# Redesigning an antibody Fv against hydroxymyristoyl-ACP dehydratase

The target is hydroxymyristoyl-ACP dehydratase from *Christiangramia*: MVLKNFYEVIDTKIEDDKHCTTLKVNAEHEIFNGHFPGRPVTPGVVLMQLFKDEAERISKNQLQFVRGNNIKFTAVFDPTDCNELLLESNLEEAGDFFNLKGIAKNNNGIVLKISSLYHKL

The starting Fv, numbered sequentially along each chain: VH: EVQLQESGPSLVKPSQTLSLTCSVTGDSPTDAYFNWIRKFPGNKLEYMGYIDYKGETGYSPSLKSRISITRDTSKNQHYLQLNSVTSEDTATYYCASSYIDLFEIKEYWGQGTTLTVSS VL: DIVMTQSHKFMSTSVGHRVSITCKASQDVYVYLAWYQQKPGQSPKLLIYWIIMRATGVPDRFTGSGSGTDFTLTISNVQSEDLADYFCQQVYKLPFTFGGGTKLEIK

Folding the sequences together gives this model.
């Protein structure tokens, strides 16, 4: 799934063998209209898409999500409060697959830890 | 861990008002949403509406002239009122709580209560 | 209202087989698509939310896929306890409409 106009990459660099990418999220995106009005939250599957996009950027491959695990540290990422998100990613290739381990952070700390598996397309 | 139980009459006459109670027990998050859903004979589900943690409601347009969802937070109860019922309102009525955070949706349903509208 | 269409009211399969149940939305619902299971005599149970996410306790043989307007619930290695009605629901725009349901029969 491609989310048009949801975010832009502000910066990317490599530190301590991790890919560190800073995103600016569009807090007024239509995807925040779902479920219940009045609180724009980023669904976890949207944050997973950001890491899939990051894996595709790092690997220079088109990828298909196979499975993932999530660790909950913060109940809400609210882009009206802070619209910048730092993604720290390790991407490991194994045959036709990529394993990603990622951490999403903002100025309040860790939002998401993720481990996901992708298949090369 | 959150439990919901619907209660109210099982039979109502046409043109009367249906009133149902949803009682909530267990550790419900303070920012949960409470929903009413009904299932008609013939296996069709219809979303009726919700009340949120601020007390604000949203109703299905087809029901908006007849429906009221309210709450008593001190009793952990949510209420459905449906005015001017007809035989077409015969259904099993469910309440459901929805908690939504970054990673997951947790949703709990009551067992349902069957209401018949009969002349 | 967003109309959710499940084109097959009934489907039959056998234990160990794979089945796919489809759902189409009348407009884009983005990620706001859920699947429910309702076994005979029970309340609906959330299986899948945000198209692909399994609710707690749901076996990994249940998978969701699709995007935008076209969605699929796939049950791999079907078990006898999977006898149920399956409903999709959009939760993008009020009213949060359900599909008409698909009854899965197991021979």
């Amino acid at each position: 799934m491609v989310l048009k106009n949801f975010y832009e990459v502000i910066d990317t660099k490599i530190e301590d063998d991790k890919h560190c990418t800073t995103l600016k999220v569009n807090a007024e995106h239509e995807i925040f209209n779902g479920h219940f009005p009045g609180r724009p939250v980023t669904p976890g599957v949207v944050l997973m898409q950001l890491f899939k996009d990051e894996a595709e950027r790092i690997s220079k491959n088109q990828l298909q999500f196979v499975r993932g695990n999530n660790i909950k540290f913060t109940a809400v990422f609210d882009p009206t409060d802070c619209n910048e998100l730092l993604l720290e990613s390790n991407l490991e290739e194994a045959g036709d697959f990529f394993n990603l381990k990622g951490i999403a952070k903002n100025n309040n700390g860790i939002v998401l830890k993720i481990s996901s598996l992708y298949h090369k397309l | 861990e959150v439990q919901l139980q619907e209660s109210g009459p099982s039979l109502v006459k046409p043109s009367q008002t249906l009133s149902l109670t949803c009682s909530v027990t267990g550790d419900s998050p303070t920012d949960a949403y409470f929903n009413w859903i009904r299932k008609f004979p013939g296996n069709k589900l219809e979303y009726m509406g919700y009340i949120d943690y601020k007390g604000e409601t949203g109703y299905s347009p087809s029901l908006k002239s007849r429906i009221s969802i309210t709450r008593d937070t001190s009793k952990n109860q949510h209420y459905l009122q449906l005015n001017s019922v007809t035989s077409e309102d015969t259904a099993t009525y469910y309440c459901a709580s929805s908690y939504i955070d970054l990673f997951e949706i947790k949703e709990y349903w009551g067992q349902g209560t069957t209401l018949t509208v009969s002349s | 209202d967003i109309v959710m269409t499940q084109s097959h009211k009934f489907m039959s399969t056998s234990v160990g087989h794979r089945v796919s149940i489809t759902c189409k939305a009348s407009q884009d619902v983005y990620v706001y698509l859920a699947w429910y299971q309702q076994k005979p005599g029970q309340s609906p149970k959330l299986l899948i939310y945000w198209i692909i996410m399994r609710a707690t306790g749901v076996p990994d043989r249940f998978t969701g896929s699709g995007s935008g307007t076209d969605f699929t619930l796939t049950i791999s290695n079907v078990q006898s306890e999977d006898l149920a009605d399956y409903f999709c629901q959009q939760v993008y725009k009020l009213p949060f409409t359900f599909g008409g349901g698909t009854k899965l029969e197991i021979k």

All structures are predicted, and the binding outcomes are computed from their interfaces rather than measured.

## Round 1: VH Y50F

The substitution is Y to F at position 50 in CDR-H2, where the tyrosine rests against target F36. It is predicted to be neutral, so the starting design remains the parent. The phenylalanine makes no steady contact, suggesting that the original one contributes little.

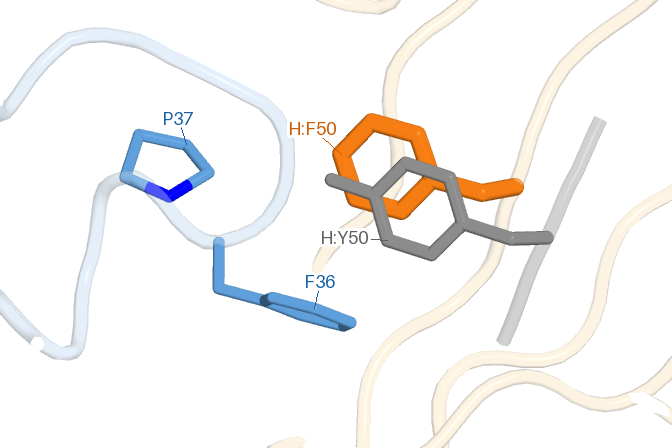
VH Y50F near target F36 and P37, with the old side chain gray, the new one orange and the target blue. Throughout, dashed lines are the polar contacts of just the one model drawn; only those that persist from model to model count as bonds in the text.

## Round 2: VH S98M

In CDR-H3, S to M at position 98 replaces another residue touching target F36. Computed binding is essentially unchanged, and the parent stays. Methionine also reaches target H35, to no evident advantage.

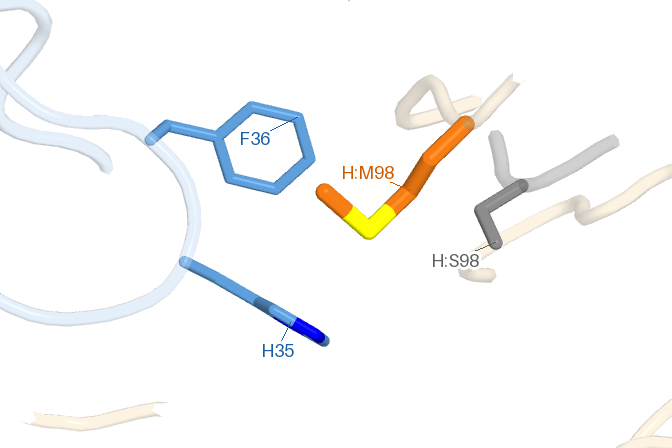
VH S98M beside target H35 and F36.

## Round 3: VH I100V, E104Y; VL W50V

VH takes I to V at position 100, which touches target H35 and F36, and E to Y at position 104, which lacks steady contacts. VL takes W to V at position 50, whose CDR-L2 indole hydrogen-bonds to target H35 and covers P43 to V45.

Predicted affinity is much lower, and the set is dropped. No reliable pose emerges, so losing the broad indole is only a plausible cause.

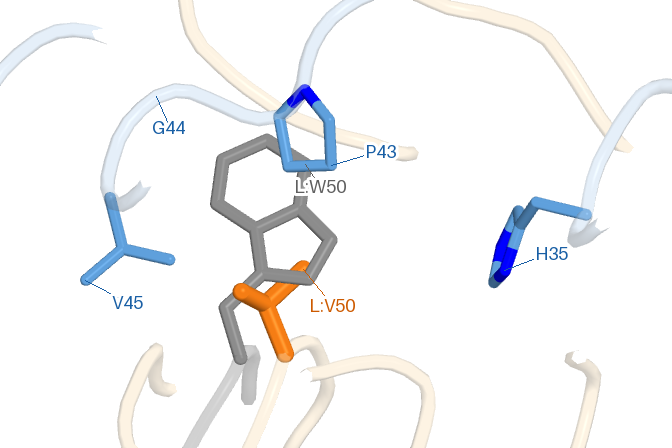
VL W50V with target H35, P43, G44 and V45.

## Round 4: VL Y32F

In CDR-L1, Y to F at position 32 removes a hydroxyl bonded to the target's I31 backbone, from a ring touching I31, G34, H35 and P43. Computed binding goes down, and tyrosine stays. The pose is uncertain, but an aromatic ring here may need that polar anchor.

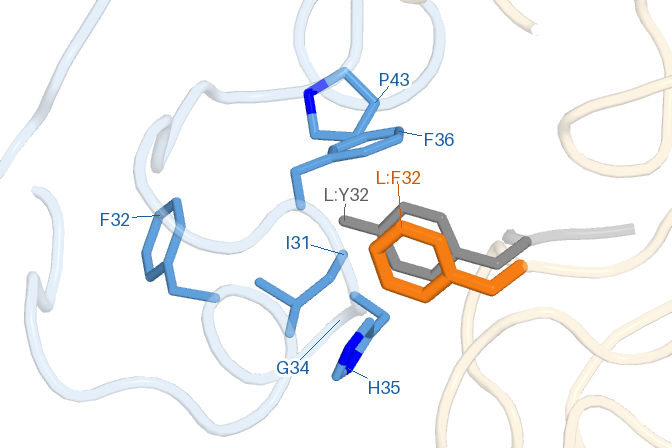
VL Y32F among target I31, G34, H35 and P43.

## Round 5: VH D101G, F103I; VL F96L

VH receives D to G at position 101, without steady contacts, and F to I at position 103, which grazes the target around G44 and F73. VL receives F to L at position 96, in CDR-L3 against target H35 and F36.

The combination is predicted to be deleterious and is discarded. Without a dependable pose, the cause remains open.

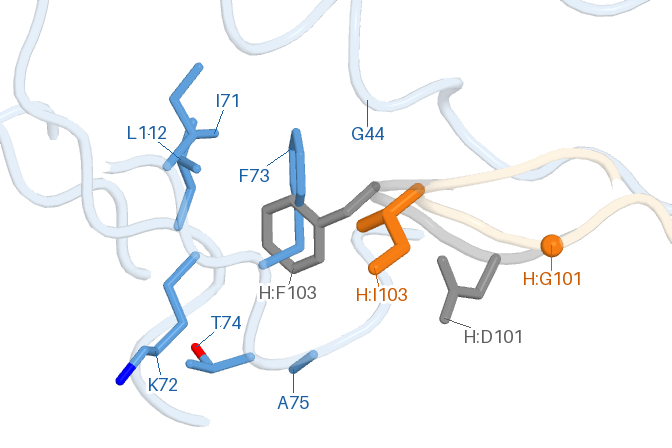
VH F103I and D101G near target G44, F73 and T74.

## Round 6: VH Y33W, F103Y; VL Y30R

VH changes Y to W at position 33, on target F36, and F to Y at the loosely engaged position 103. VL changes Y to R at position 30, which hydrogen-bonds to target E30 and touches I31.

Predicted affinity holds level, and the parent stays. VH W33 spans target H35 to P37, VH Y103 bonds to the target's F77 backbone, and VL R30 forms a salt bridge with target E30. Lost VL contacts with target M1 and N33 may offset these gains.

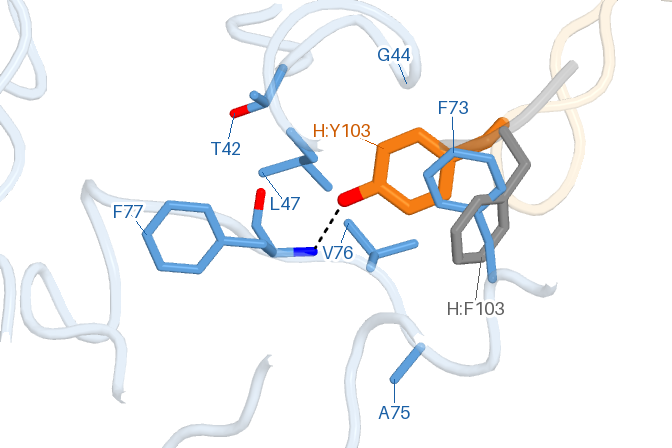
VH F103Y among target G44, F73, V76 and F77.

## Round 7: VH L102I; VL Y32L, Y92H

VH takes L to I at position 102, which touches target L47 and shares a backbone hydrogen bond with G44. VL takes Y to L at position 32, anchored to target I31, and Y to H at position 92, against target N33.

Computed binding goes up, making this the parent. VH I102 lies on target F73 to A75, VL L32 on target I31 and H35, and VL H92 on target E30. VH K54 gains a bond to the target's G38 backbone. The Fv appears to reseat, perhaps making the tyrosine anchor dispensable, but no single substitution can be credited.

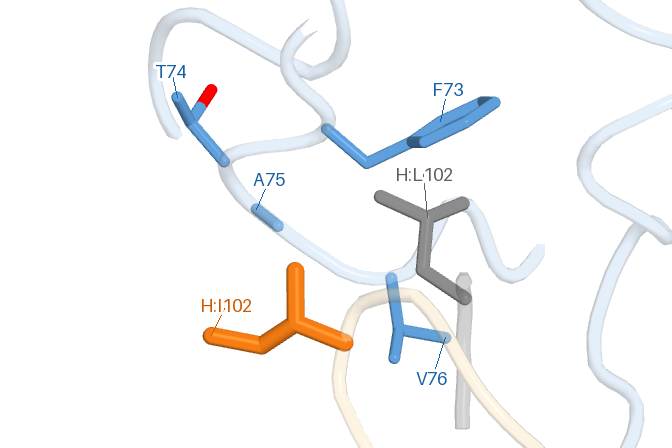
VH L102I beside target F73 to V76, with the old binder laid onto the new pose.

## Round 8: VH D31P, Y99P, I102R

D to P at position 31 removes a salt bridge to target R39. Alongside come Y to P at position 99, grazing target F36, and I to R at position 102, on target F73 to A75.

The set is predicted to be neutral and is not kept. Neither proline makes steady contact, and the arginine only brushes target V76. VH D101 now pairs with target R39, possibly compensating.

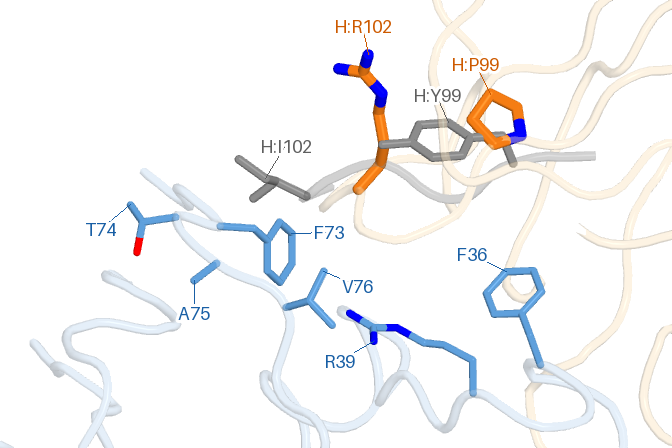
VH I102R and Y99P with target F36, R39 and F73 to V76.

## Round 9: VH D31Q, Y33L, I100F

The substitutions are D to Q at position 31, paired with target R39; Y to L at position 33, on target F36 and P37; and I to F at position 100, on target F36 and V41.

Computed binding stays about the same, leaving the parent in place. Glutamine hydrogen-bonds to target R39, leucine keeps P37, and phenylalanine adds V76. CDR-H3 loses its packing on target F73, so gains and losses may cancel.

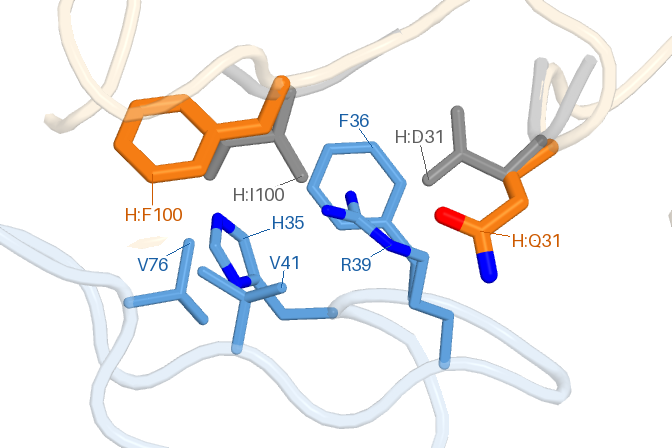
VH I100F and D31Q near target F36, R39, V41 and V76.

## Round 10: VH S98T, F103N; VL V91T

VH receives S to T at position 98, grazing target F36, and F to N at position 103, on target F73. VL receives V to T at position 91, grazing target G34.

Predicted affinity is higher, and all three carry forward. Their own contacts hardly change and do not explain the gain, although VH Y53 now settles against target G38.

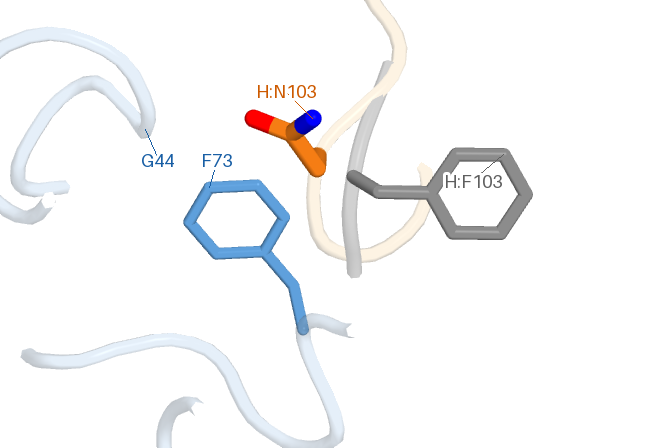
VH F103N beside target G44 and F73.

## Round 11: VH K54Y, I102L; VL H92N

VH changes K to Y at position 54, bonded to target G38, and I to L at position 102, on target F73 to A75. VL changes H to N at position 92, against target E30.

Computed binding goes down, so the parent stands. Tyrosine touches target G38 without the hydrogen bond, while leucine and asparagine make only glancing contacts. Any of these losses could matter.

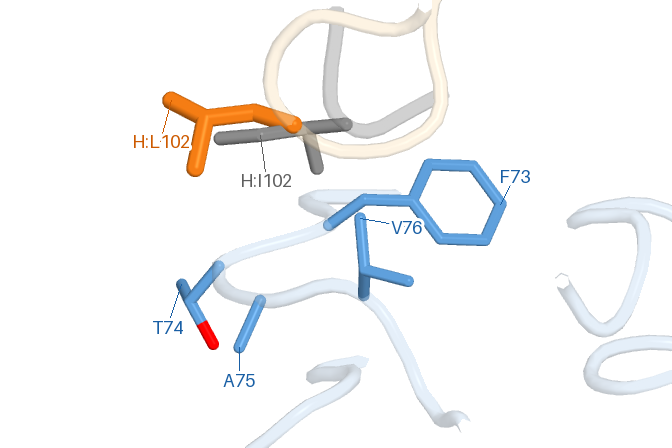
VH I102L beside target F73 to V76.

## Round 12: VH Y53E

Y to E at position 53 replaces a CDR-H2 residue that lies against target G38 and hydrogen-bonds to its backbone. This is predicted to be deleterious, and tyrosine stays. Glutamate finds no steady partner, probably because a flexible, charged side chain cannot cover exposed glycine backbone as a flat ring does.

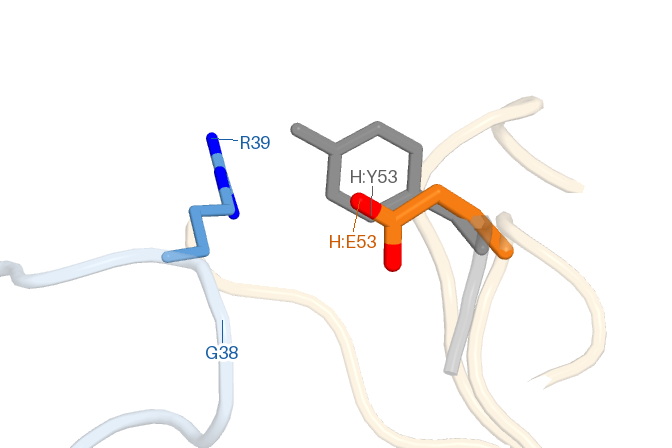
VH Y53E near target G38 and R39.

## Round 13: VH K106V

K to V at position 106 alters a CDR-H3 residue with no steady target contact. The substitution is predicted to be beneficial and enters the parent. Valine makes no steady contact either, though VL Y30 gains one with target I31. The effect is presumably indirect, through loop shape or the removed charge.

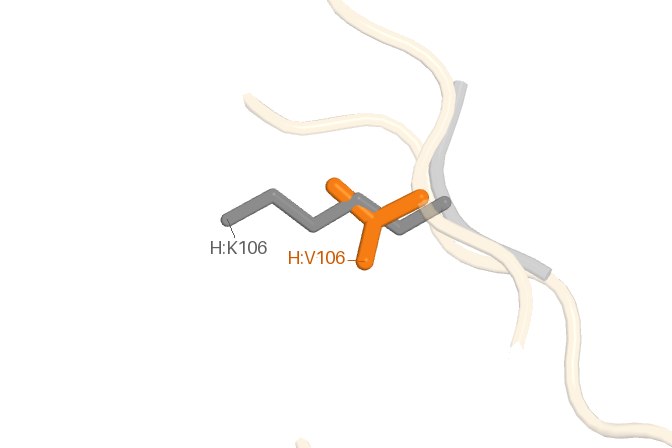
VH K106V, with no target residue close enough to draw.

## Round 14: VH Y33I, Y53D, I102G

This round combines Y to I at position 33, on target F36 and P37; Y to D at position 53, on target G38; and I to G at position 102, on target F73 to A75.

Computed binding goes down sharply, and nothing is kept. VH I33 preserves its contacts, but VH positions 52 and 53 release target G38, and glycine offers almost no packing. Weakening two patches together may explain the size of the drop.

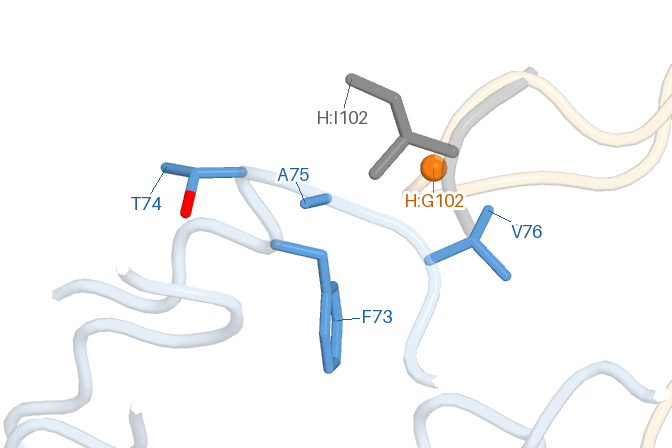
VH I102G beside target F73 to V76.

## Round 15: VL W50T

W to T at position 50 removes the indole that bonds to target H35 and covers P43 to V45. Predicted affinity is lower, so tryptophan remains. Threonine only skims this surface and seems too small to fill it; VH D52 and Y53 also lose their bonds to target G38.

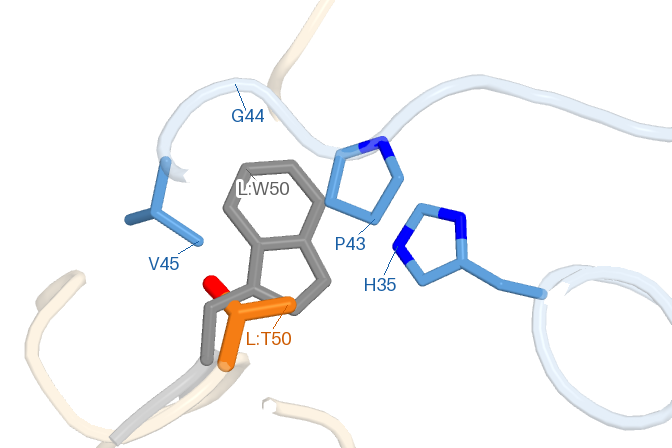
VL W50T with target H35 and P43 to V45.

## Round 16: VH Y53K, I102V; VL F96T

VH takes Y to K at position 53, on target G38, and I to V at position 102, on target F73 to A75. VL takes F to T at position 96, against target G34.

The set is predicted to be strongly deleterious and is dropped. Valine keeps its contacts, but lysine and threonine disengage, the pose shifts, and the salt bridge to target R39 breaks. The lost aromatic rings are the likelier cause.

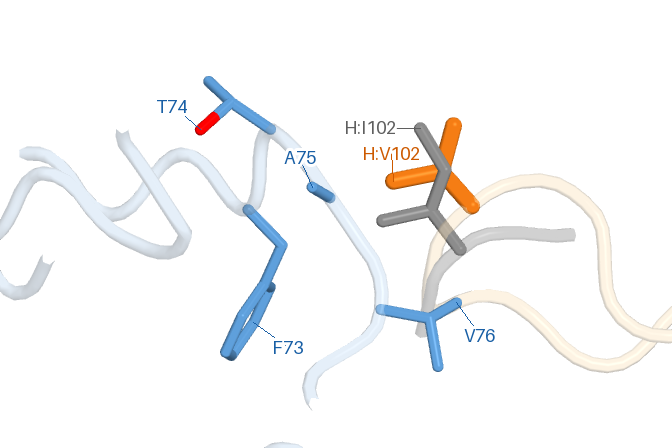
VH I102V beside target F73 to V76.

## Round 17: VH Y50W, T98G; VL Y30L

VH changes Y to W at position 50, on target P37, and T to G at position 98, on target F36. VL changes Y to L at position 30, which touches target L3 and H29 to I31 and hydrogen-bonds to E30.

Predicted affinity is lower, and the parent stays. Tryptophan retains target P37, but glycine loses F36 and leucine loses H29 and E30; either loss could contribute.

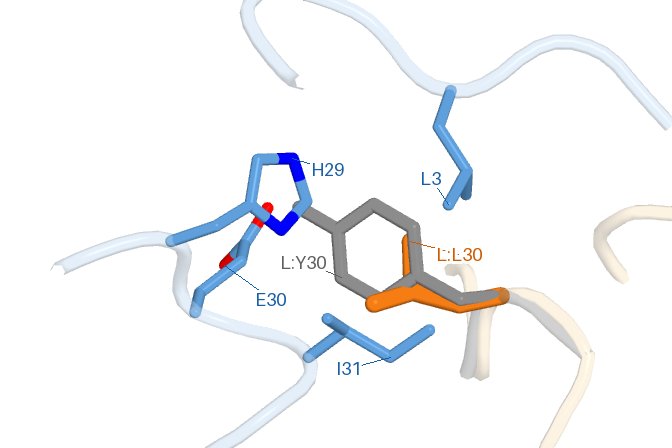
VL Y30L among target L3, H29, E30 and I31.

## The resulting Fv

The best design comes from round 13, with a confidently modelled interface and much higher predicted affinity than the start. It carries VH T98, I102, N103 and V106, and VL L32, T91 and H92: VH: EVQLQESGPSLVKPSQTLSLTCSVTGDSPTDAYFNWIRKFPGNKLEYMGYIDYKGETGYSPSLKSRISITRDTSKNQHYLQLNSVTSEDTATYYCASTYIDINEIVEYWGQGTTLTVSS VL: DIVMTQSHKFMSTSVGHRVSITCKASQDVYVLLAWYQQKPGQSPKLLIYWIIMRATGVPDRFTGSGSGTDFTLTISNVQSEDLADYFCQQTHKLPFTFGGGTKLEIK

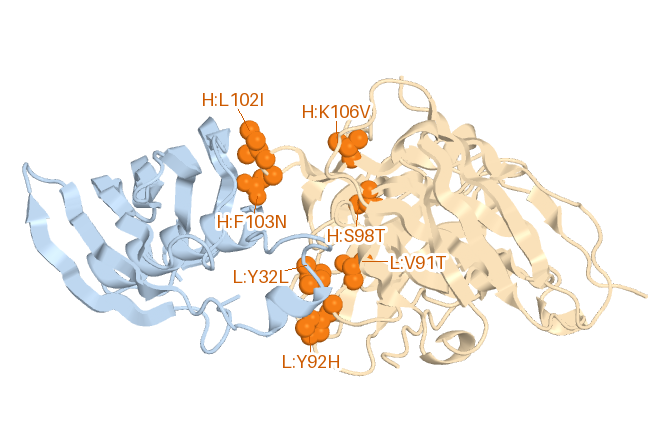
The final complex, with the target pale blue, the binder pale orange and the changed side chains as orange spheres.

## What this target wants

The predictions favor flat aromatic side chains that also hydrogen-bond along the target's H35 to V45 stretch. VH Y53 on target G38 and VL W50 on target H35 and P43 to V45 have the clearest support, from single substitutions. An isolated change also favors valine over lysine at VH 106, outside the contact surface.

Combined substitutions suggest, less firmly, isoleucine at VH 102 against target F73 to A75, VL Y30 and H92 at target E30, and VL F96 over target G34. In the final model, VH Y33 and I100 give target F36 hydrophobic cover, and VH D31 pairs with target R39, though all three tolerate some replacement.

The predictions disfavor charged residues at VH 53 and small ones at VL 50. Extra bulk and extra contacts do not by themselves raise computed binding.